Designing an antibody against a Rhizobium DUF982 protein

The binder covered a mostly helical surface of a DUF982 domain-containing protein from Rhizobium, where aliphatic and aromatic side chains lay among charged ones. It was an antibody Fv, made of heavy and light variable domains.

Target sequence: MFQTAWRKPVVVRLPKNIRIIRTAAEATDCLTVDWPIRHGNAYEAALRACIDCFEGYTTANETRIAFVAACREANALISA

Starting design: VH: EVQLVQSGAEVKKPGSSVKVSCKASGGSNSIYTWSWVRQAPGQGLEWMGGILHILGKTNYAQKFQGRVTITADESTSTAYMELSSLRSEDTAVYYCARKTLMPQPNTSWGQGTLVTVSS VL: NFMLTQPHSVSESPGKTVTISCTRSSGDIRIRSVYWYQQRPGSAPTTVIYRFDLKASGVPDRFSGSIDSSSNSASLTISGLKTEDEADYYCQSSERPATNAVFGGGTKLTVL

The two are predicted to dock like this:
Amino acid sequence: MFQTAWRKPVVVRLPKNIRIIRTAAEATDCLTVDWPIRHGNAYEAALRACIDCFEGYTTANETRIAFVAACREANALISA
Amino acid sequence: EVQLVQSGAEVKKPGSSVKVSCKASGGSNSIYTWSWVRQAPGQGLEWMGGILHILGKTNYAQKFQGRVTITADESTSTAYMELSSLRSEDTAVYYCARKTLMPQPNTSWGQGTLVTVSS
Amino acid sequence: NFMLTQPHSVSESPGKTVTISCTRSSGDIRIRSVYWYQQRPGSAPTTVIYRFDLKASGVPDRFSGSIDSSSNSASLTISGLKTEDEADYYCQSSERPATNAVFGGGTKLTVL
């Protein structure tokens, strides 16, 4: 689930580049390394969803939904 | 590997507070929690609380809610646990632990800090 | 809220196999990561198993972890017992990762 490709990738505008995110693992890297605003309810929920997905507590799709919400909160969403 | 070094043993009077530090050295960045776990003489391990470093979010065991404060200073790789209103039953060895959640699960433990509460 | 129940003690002879159980009172064990720690007398705990069955670095192959969904329990199995395995063993789990943790009561392993 953590490494399972999403049916549709998420395209994200980060401070230094644009990334195409296809898995919860890639979303985790994005949220922890280059995320523009490391606070907010959606950011926290996305991090928790990634941790839960890694441990098998939630699905890849639920993680994608949470990640998209974090992208919107940060005004970083190009395409979902 | 991450090594954890705790502050030294303390002798405290009832009603006072204690603050124990735990400094990490080595290791690389990851998602991790700091945890504080105590062990009274002859007893098992008892989780007191923890902090998810990336969010600064704390969780406390209900037994310690209101008496324990856990903080972390990411710039010095140090966690702190402060326990107030000490009683004789708080006499224990206090351990810090750092649990890496991802990308590779691992748990490192400090050497323990003996806190003795006596009059 | 949930509890983790371990036998208070187990004993077995050198060279034999012992299994230490850890039963979770509520919530499906299959989707709640279980960790195992070893504590020798006078020492800090060390990690033996994380996430059910993954051995920590430096842990001998004779240590293994498993789960049994029918009893909602996890197990630590130590084969080829050595006297140095004599220690207290604790399981740990949580309701959700990075939240409140619960330890089992601990199991004293005696190697006779």

Every structure and effect on binding described here came from computation rather than experiment. Binder residues carry H: or L: for the heavy or light chain, target residues have no prefix, and numbering is sequential along each chain. Each mutant was made from, and compared with, the incumbent, the best design so far.

1. H:L55G with L:P97S greatly decreased predicted affinity. H:Leu55 in CDR-H2 had rested against Tyr43, Glu44 and Leu47, and L:Pro97 in CDR-L3 against Ile51, Glu55 and Tyr57. The mutant could not be placed reliably, so lost nonpolar packing was only a plausible explanation.

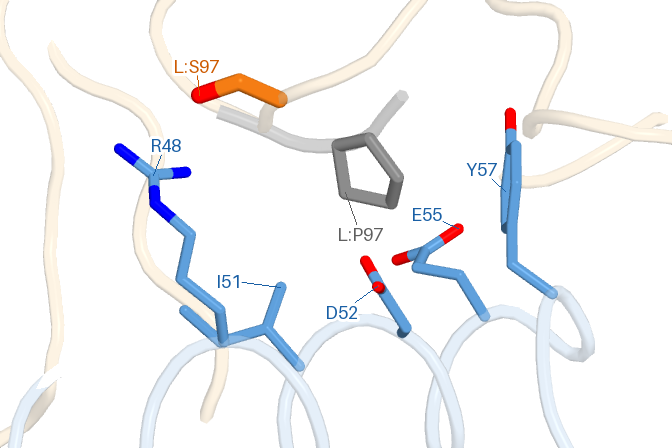
L:P97S, overlaid on the earlier pose near Ile51, Glu55 and Tyr57, with the old side chain gray, the new one orange and target residues blue. These views use one predicted model apiece and draw its polar contacts as dashes; only those that persist from model to model count as bonds in the text.

2. L:I31G and L:Y35R, both in CDR-L1, left the modelled interaction about as strong. L:Gly31 only grazed Gly56 and Tyr57, as the isoleucine had. L:Arg35 formed a salt bridge with Glu55, yet the starting design remained the incumbent.

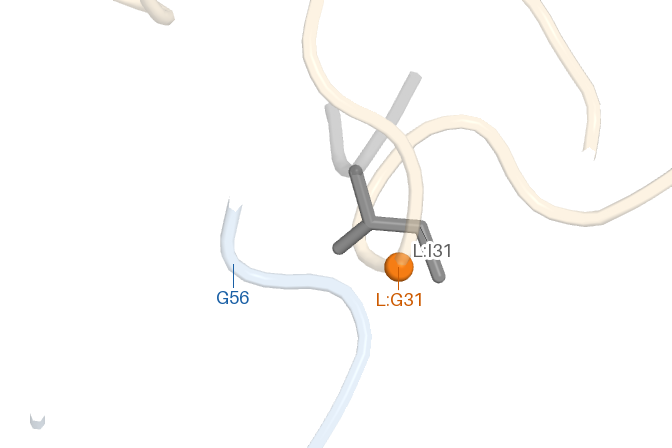
L:I31G beside Gly56.

3. With H:K57A, L:I31S, L:R32H and L:R96G, the modelled interaction got weaker. The two CDR-L1 positions kept their contacts, but two salt bridges disappeared: H:Lys57 to Glu44 and L:Arg96 to Asp52. The arginine's packing against Arg48 also went, and these losses could not be weighed separately.

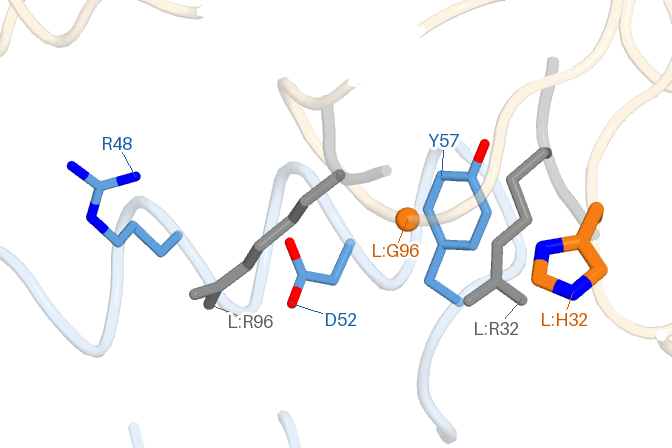
L:R96G and L:R32H with Arg48, Asp52 and Tyr57.

4. After L:R32I and L:Y35H, predicted affinity was essentially unchanged, and neither mutation was kept. L:Ile32 lay against Tyr57 as the arginine had, suggesting that this contact needed no charge. L:His35 gave up only a glancing contact with Glu55.

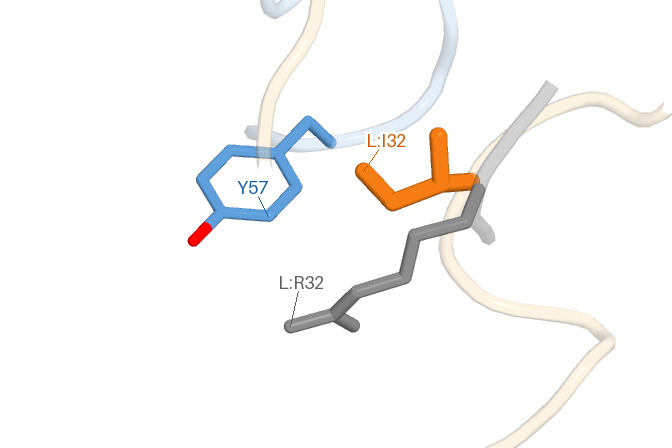
L:R32I next to Tyr57.

5. H:L55N plus H:P105M decreased predicted affinity. In CDR-H3, methionine preserved the proline's contact with Phe54. H:Asn55, however, merely brushed Glu44 and left Tyr43 and Leu47, so replacing a hydrophobic side chain with a polar one there was the likelier cost.

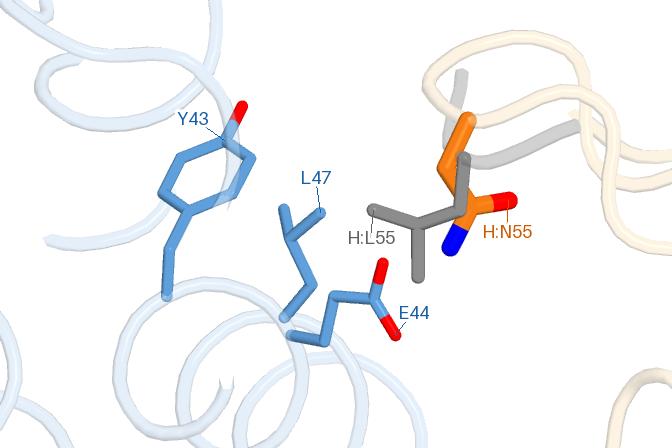
H:L55N near Tyr43, Glu44 and Leu47.

6. H:L52I, H:K57T, H:L101Y and L:R51I made the modelled interaction stronger, and this mutant became the incumbent. In CDR-H3, H:Tyr101 packed against Ile51, Phe54 and Glu55, which the leucine had scarcely reached, and hydrogen-bonded to Glu55. H:Lys99 gained a salt bridge to Glu55, while H:Ile52 maintained the contact with Ile51. The gains apparently outweighed losing the Glu44 bridge from H:Lys57 and the polar bonds of L:Arg51 to Phe54 and Glu55.

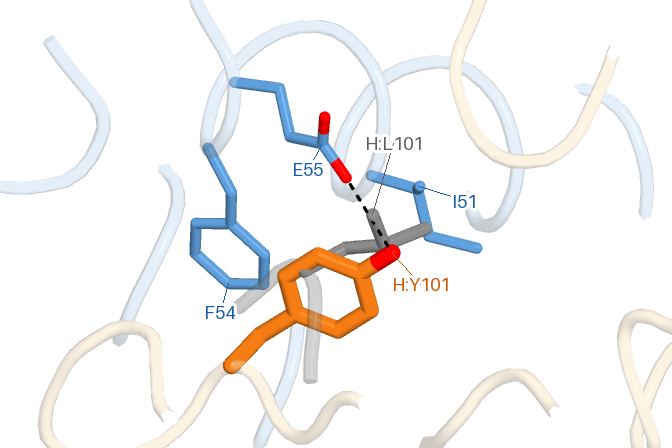
H:L101Y with Ile51, Phe54 and Glu55, the old binder overlaid on the new pose.

7. Under H:Y101M and L:R32Y, predicted affinity decreased. L:Tyr32 still met Tyr57. H:Met101 packed against Phe2, Ile51 and Phe54 but had no hydroxyl to offer Glu55, a possible source of the decline.

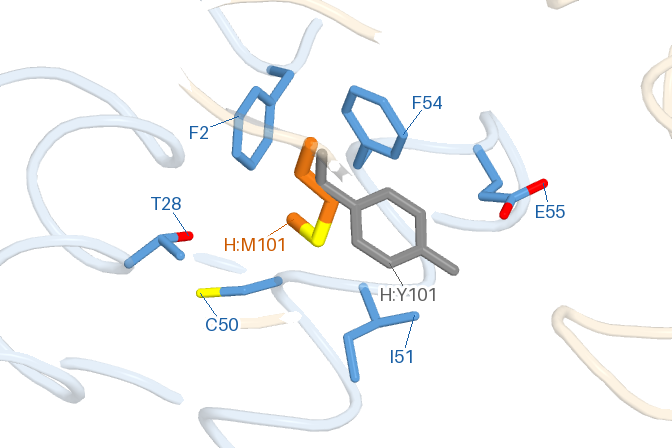
H:Y101M among Phe2, Ile51, Phe54 and Glu55.

8. The pair L:I51N and L:E95W weakened the modelled interaction. L:Trp95 stayed at the margin near Tyr57. In CDR-L2, L:Asn51 lost most of the isoleucine's contact with Phe54 and Glu55, suggesting that a short polar side chain filled this space poorly.

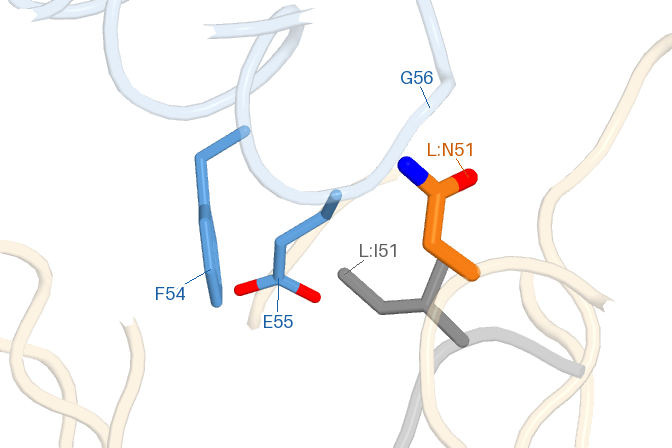
L:I51N beside Phe54, Glu55 and Gly56.

9. H:M102G with L:I51R increased predicted affinity, and both mutations were carried forward. The restored L:Arg51 reached Phe2, hydrogen-bonded to the Phe54 backbone and formed a salt bridge with Glu55. H:Gly102 gave up contact with Ala25, while neighbouring H:Pro103 settled against Phe2 and Phe54. Either the arginine's reach and charge or a more flexible CDR-H3 may have helped, although H:Tyr101 lost its hydrogen bond and its Phe54 packing.

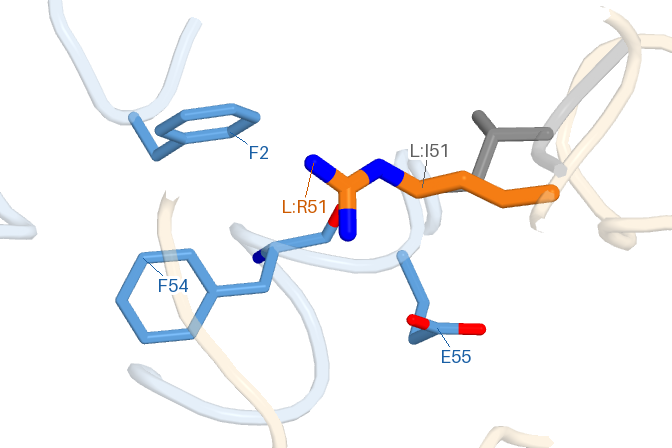
L:I51R with Phe2, Phe54 and Glu55.

10. With H:I54W and L:R96I, the modelled interaction became much weaker. The bulky tryptophan in CDR-H2 lay against Thr32 and Arg38 instead of Leu47. Uncharged L:Ile96 could not keep the Asp52 salt bridge, and L:Arg51 lost its bridge to Glu55. Both mutations may have contributed.

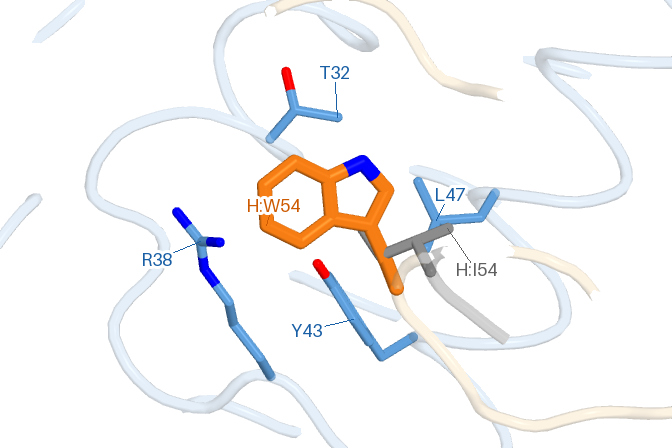
H:I54W near Thr32, Arg38 and Leu47.

11. Combining H:I31V, L:S33Y, L:R51W and L:P97Y decreased predicted affinity. The shorter valine in CDR-H1 no longer reached Leu47. The three aromatics found new contacts, but Glu55 lost its hydrogen bond from L:Ser33, salt bridge from L:Arg51 and packing from L:Pro97. Bulk seemed a poor substitute for these partners.

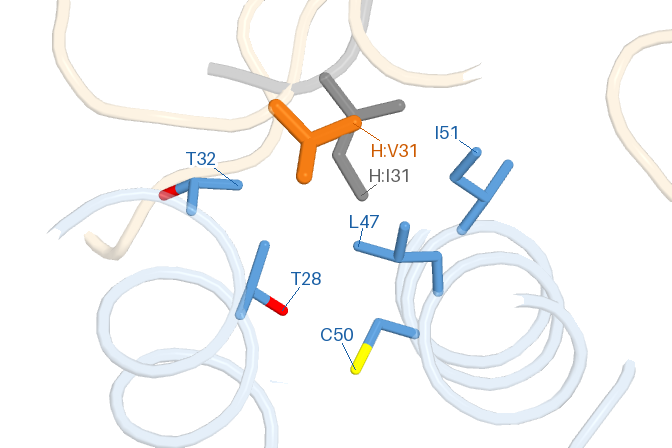
H:I31V among Thr28, Thr32, Leu47 and Ile51.

12. L:S33F, L:R51A, L:F52L and L:A98S brought a large decrease in predicted affinity. L:Phe33 touched Glu55 and Gly56 without the serine's hydrogen bond, and L:Ala51 kept none of the arginine's contacts. The other two positions had been peripheral, so the first two mutations probably mattered more.

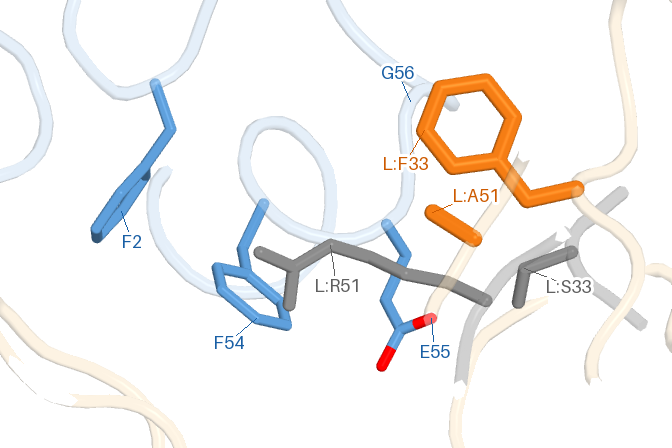
L:S33F and L:R51A with Phe2, Phe54, Glu55 and Gly56.

13. After H:I31N and H:L55R, the modelled interaction was far weaker. H:Asn31 hydrogen-bonded to the Leu47 backbone but let go of Thr28 and Thr32. H:Arg55 made no lasting contact, even with the acidic Glu44 that the leucine had touched. This patch appeared to prefer hydrophobic partners.

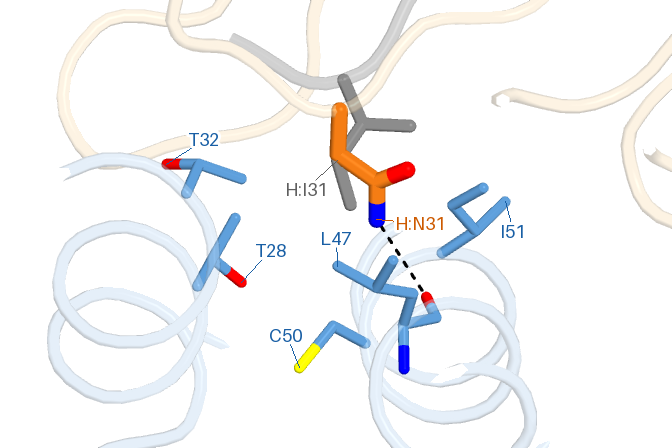
H:I31N near Thr28, Thr32, Leu47 and Ile51.

14. H:N29W together with H:I54Y decreased predicted affinity. H:Trp29 lost the asparagine's packing against Val33 and its backbone hydrogen bond to Thr32. H:Tyr54, like the earlier tryptophan there, met Thr32 rather than Leu47, suggesting that large rings fitted this position badly.

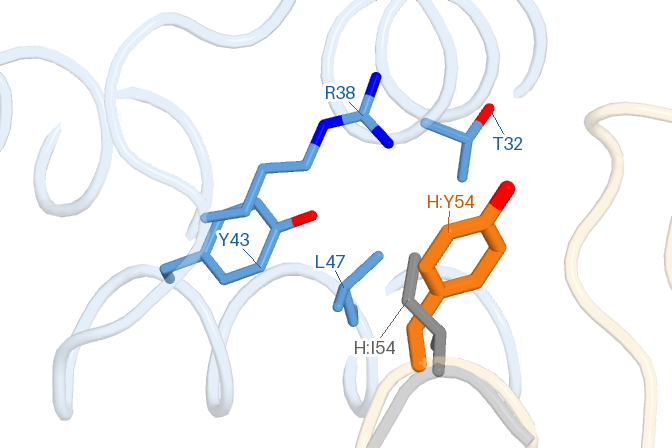
H:I54Y beside Thr32, Arg38, Tyr43 and Leu47.

15. With H:S30G and H:P105F, the modelled interaction got stronger, giving a new incumbent. Neither replaced residue had held a steady contact in the previous incumbent. H:Phe105 now packed against Phe54, and H:Tyr101 recovered its Phe54 contact and Glu55 hydrogen bond. Since H:Gly30 only skimmed Thr32, aromatic packing was the likelier cause, though neither mutation was tested alone.

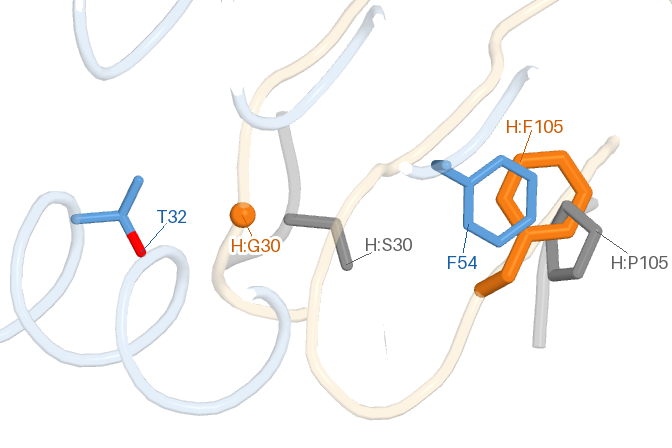
H:P105F and H:S30G with Phe54 and Thr32.

Mutant 15 was the best design overall, with predicted affinity far above that of the start. It carried H:S30G, H:L52I, H:K57T, H:L101Y, H:M102G and H:P105F, and its light chain had returned to the original sequence.

Final design: VH: EVQLVQSGAEVKKPGSSVKVSCKASGGSNGIYTWSWVRQAPGQGLEWMGGIIHILGTTNYAQKFQGRVTITADESTSTAYMELSSLRSEDTAVYYCARKTYGPQFNTSWGQGTLVTVSS VL: NFMLTQPHSVSESPGKTVTISCTRSSGDIRIRSVYWYQQRPGSAPTTVIYRFDLKASGVPDRFSGSIDSSSNSASLTISGLKTEDEADYYCQSSERPATNAVFGGGTKLTVL

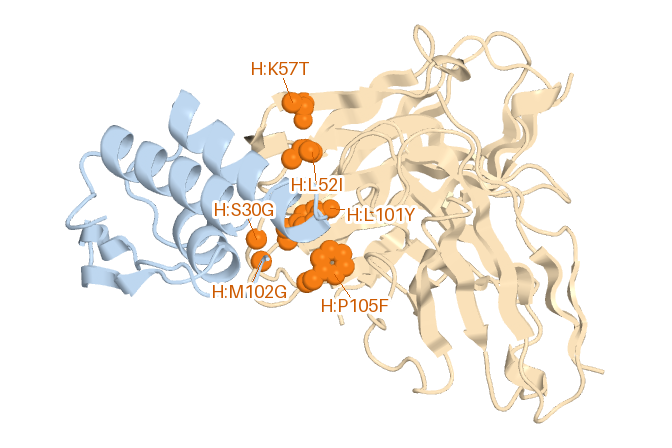
The final complex, with the target pale blue, the binder pale orange and side chains that differ from the start as orange spheres.

The predictions favored aliphatic side chains over Leu47 and Ile51, supplied by H:Ile31, H:Ile52, H:Ile54 and H:Leu55, and aromatic ones against Phe54, supplied by H:Tyr101 and H:Phe105. Around Glu55 they favored hydrogen-bond donors and positive charge, from H:Lys99, H:Tyr101, L:Ser33 and L:Tyr35. L:Arg51 reached the Phe54 backbone, L:Arg96 paired with Asp52, and L:Pro97 spanned Ile51, Glu55 and Tyr57.

Because mutations always came in groups, the cautions were inferences too. The predictions argued against polar replacements for H:Ile31 or H:Leu55, large rings in place of H:Ile54 or L:Ser33, alanine or asparagine in place of L:Arg51, and removing the charge of L:Arg96.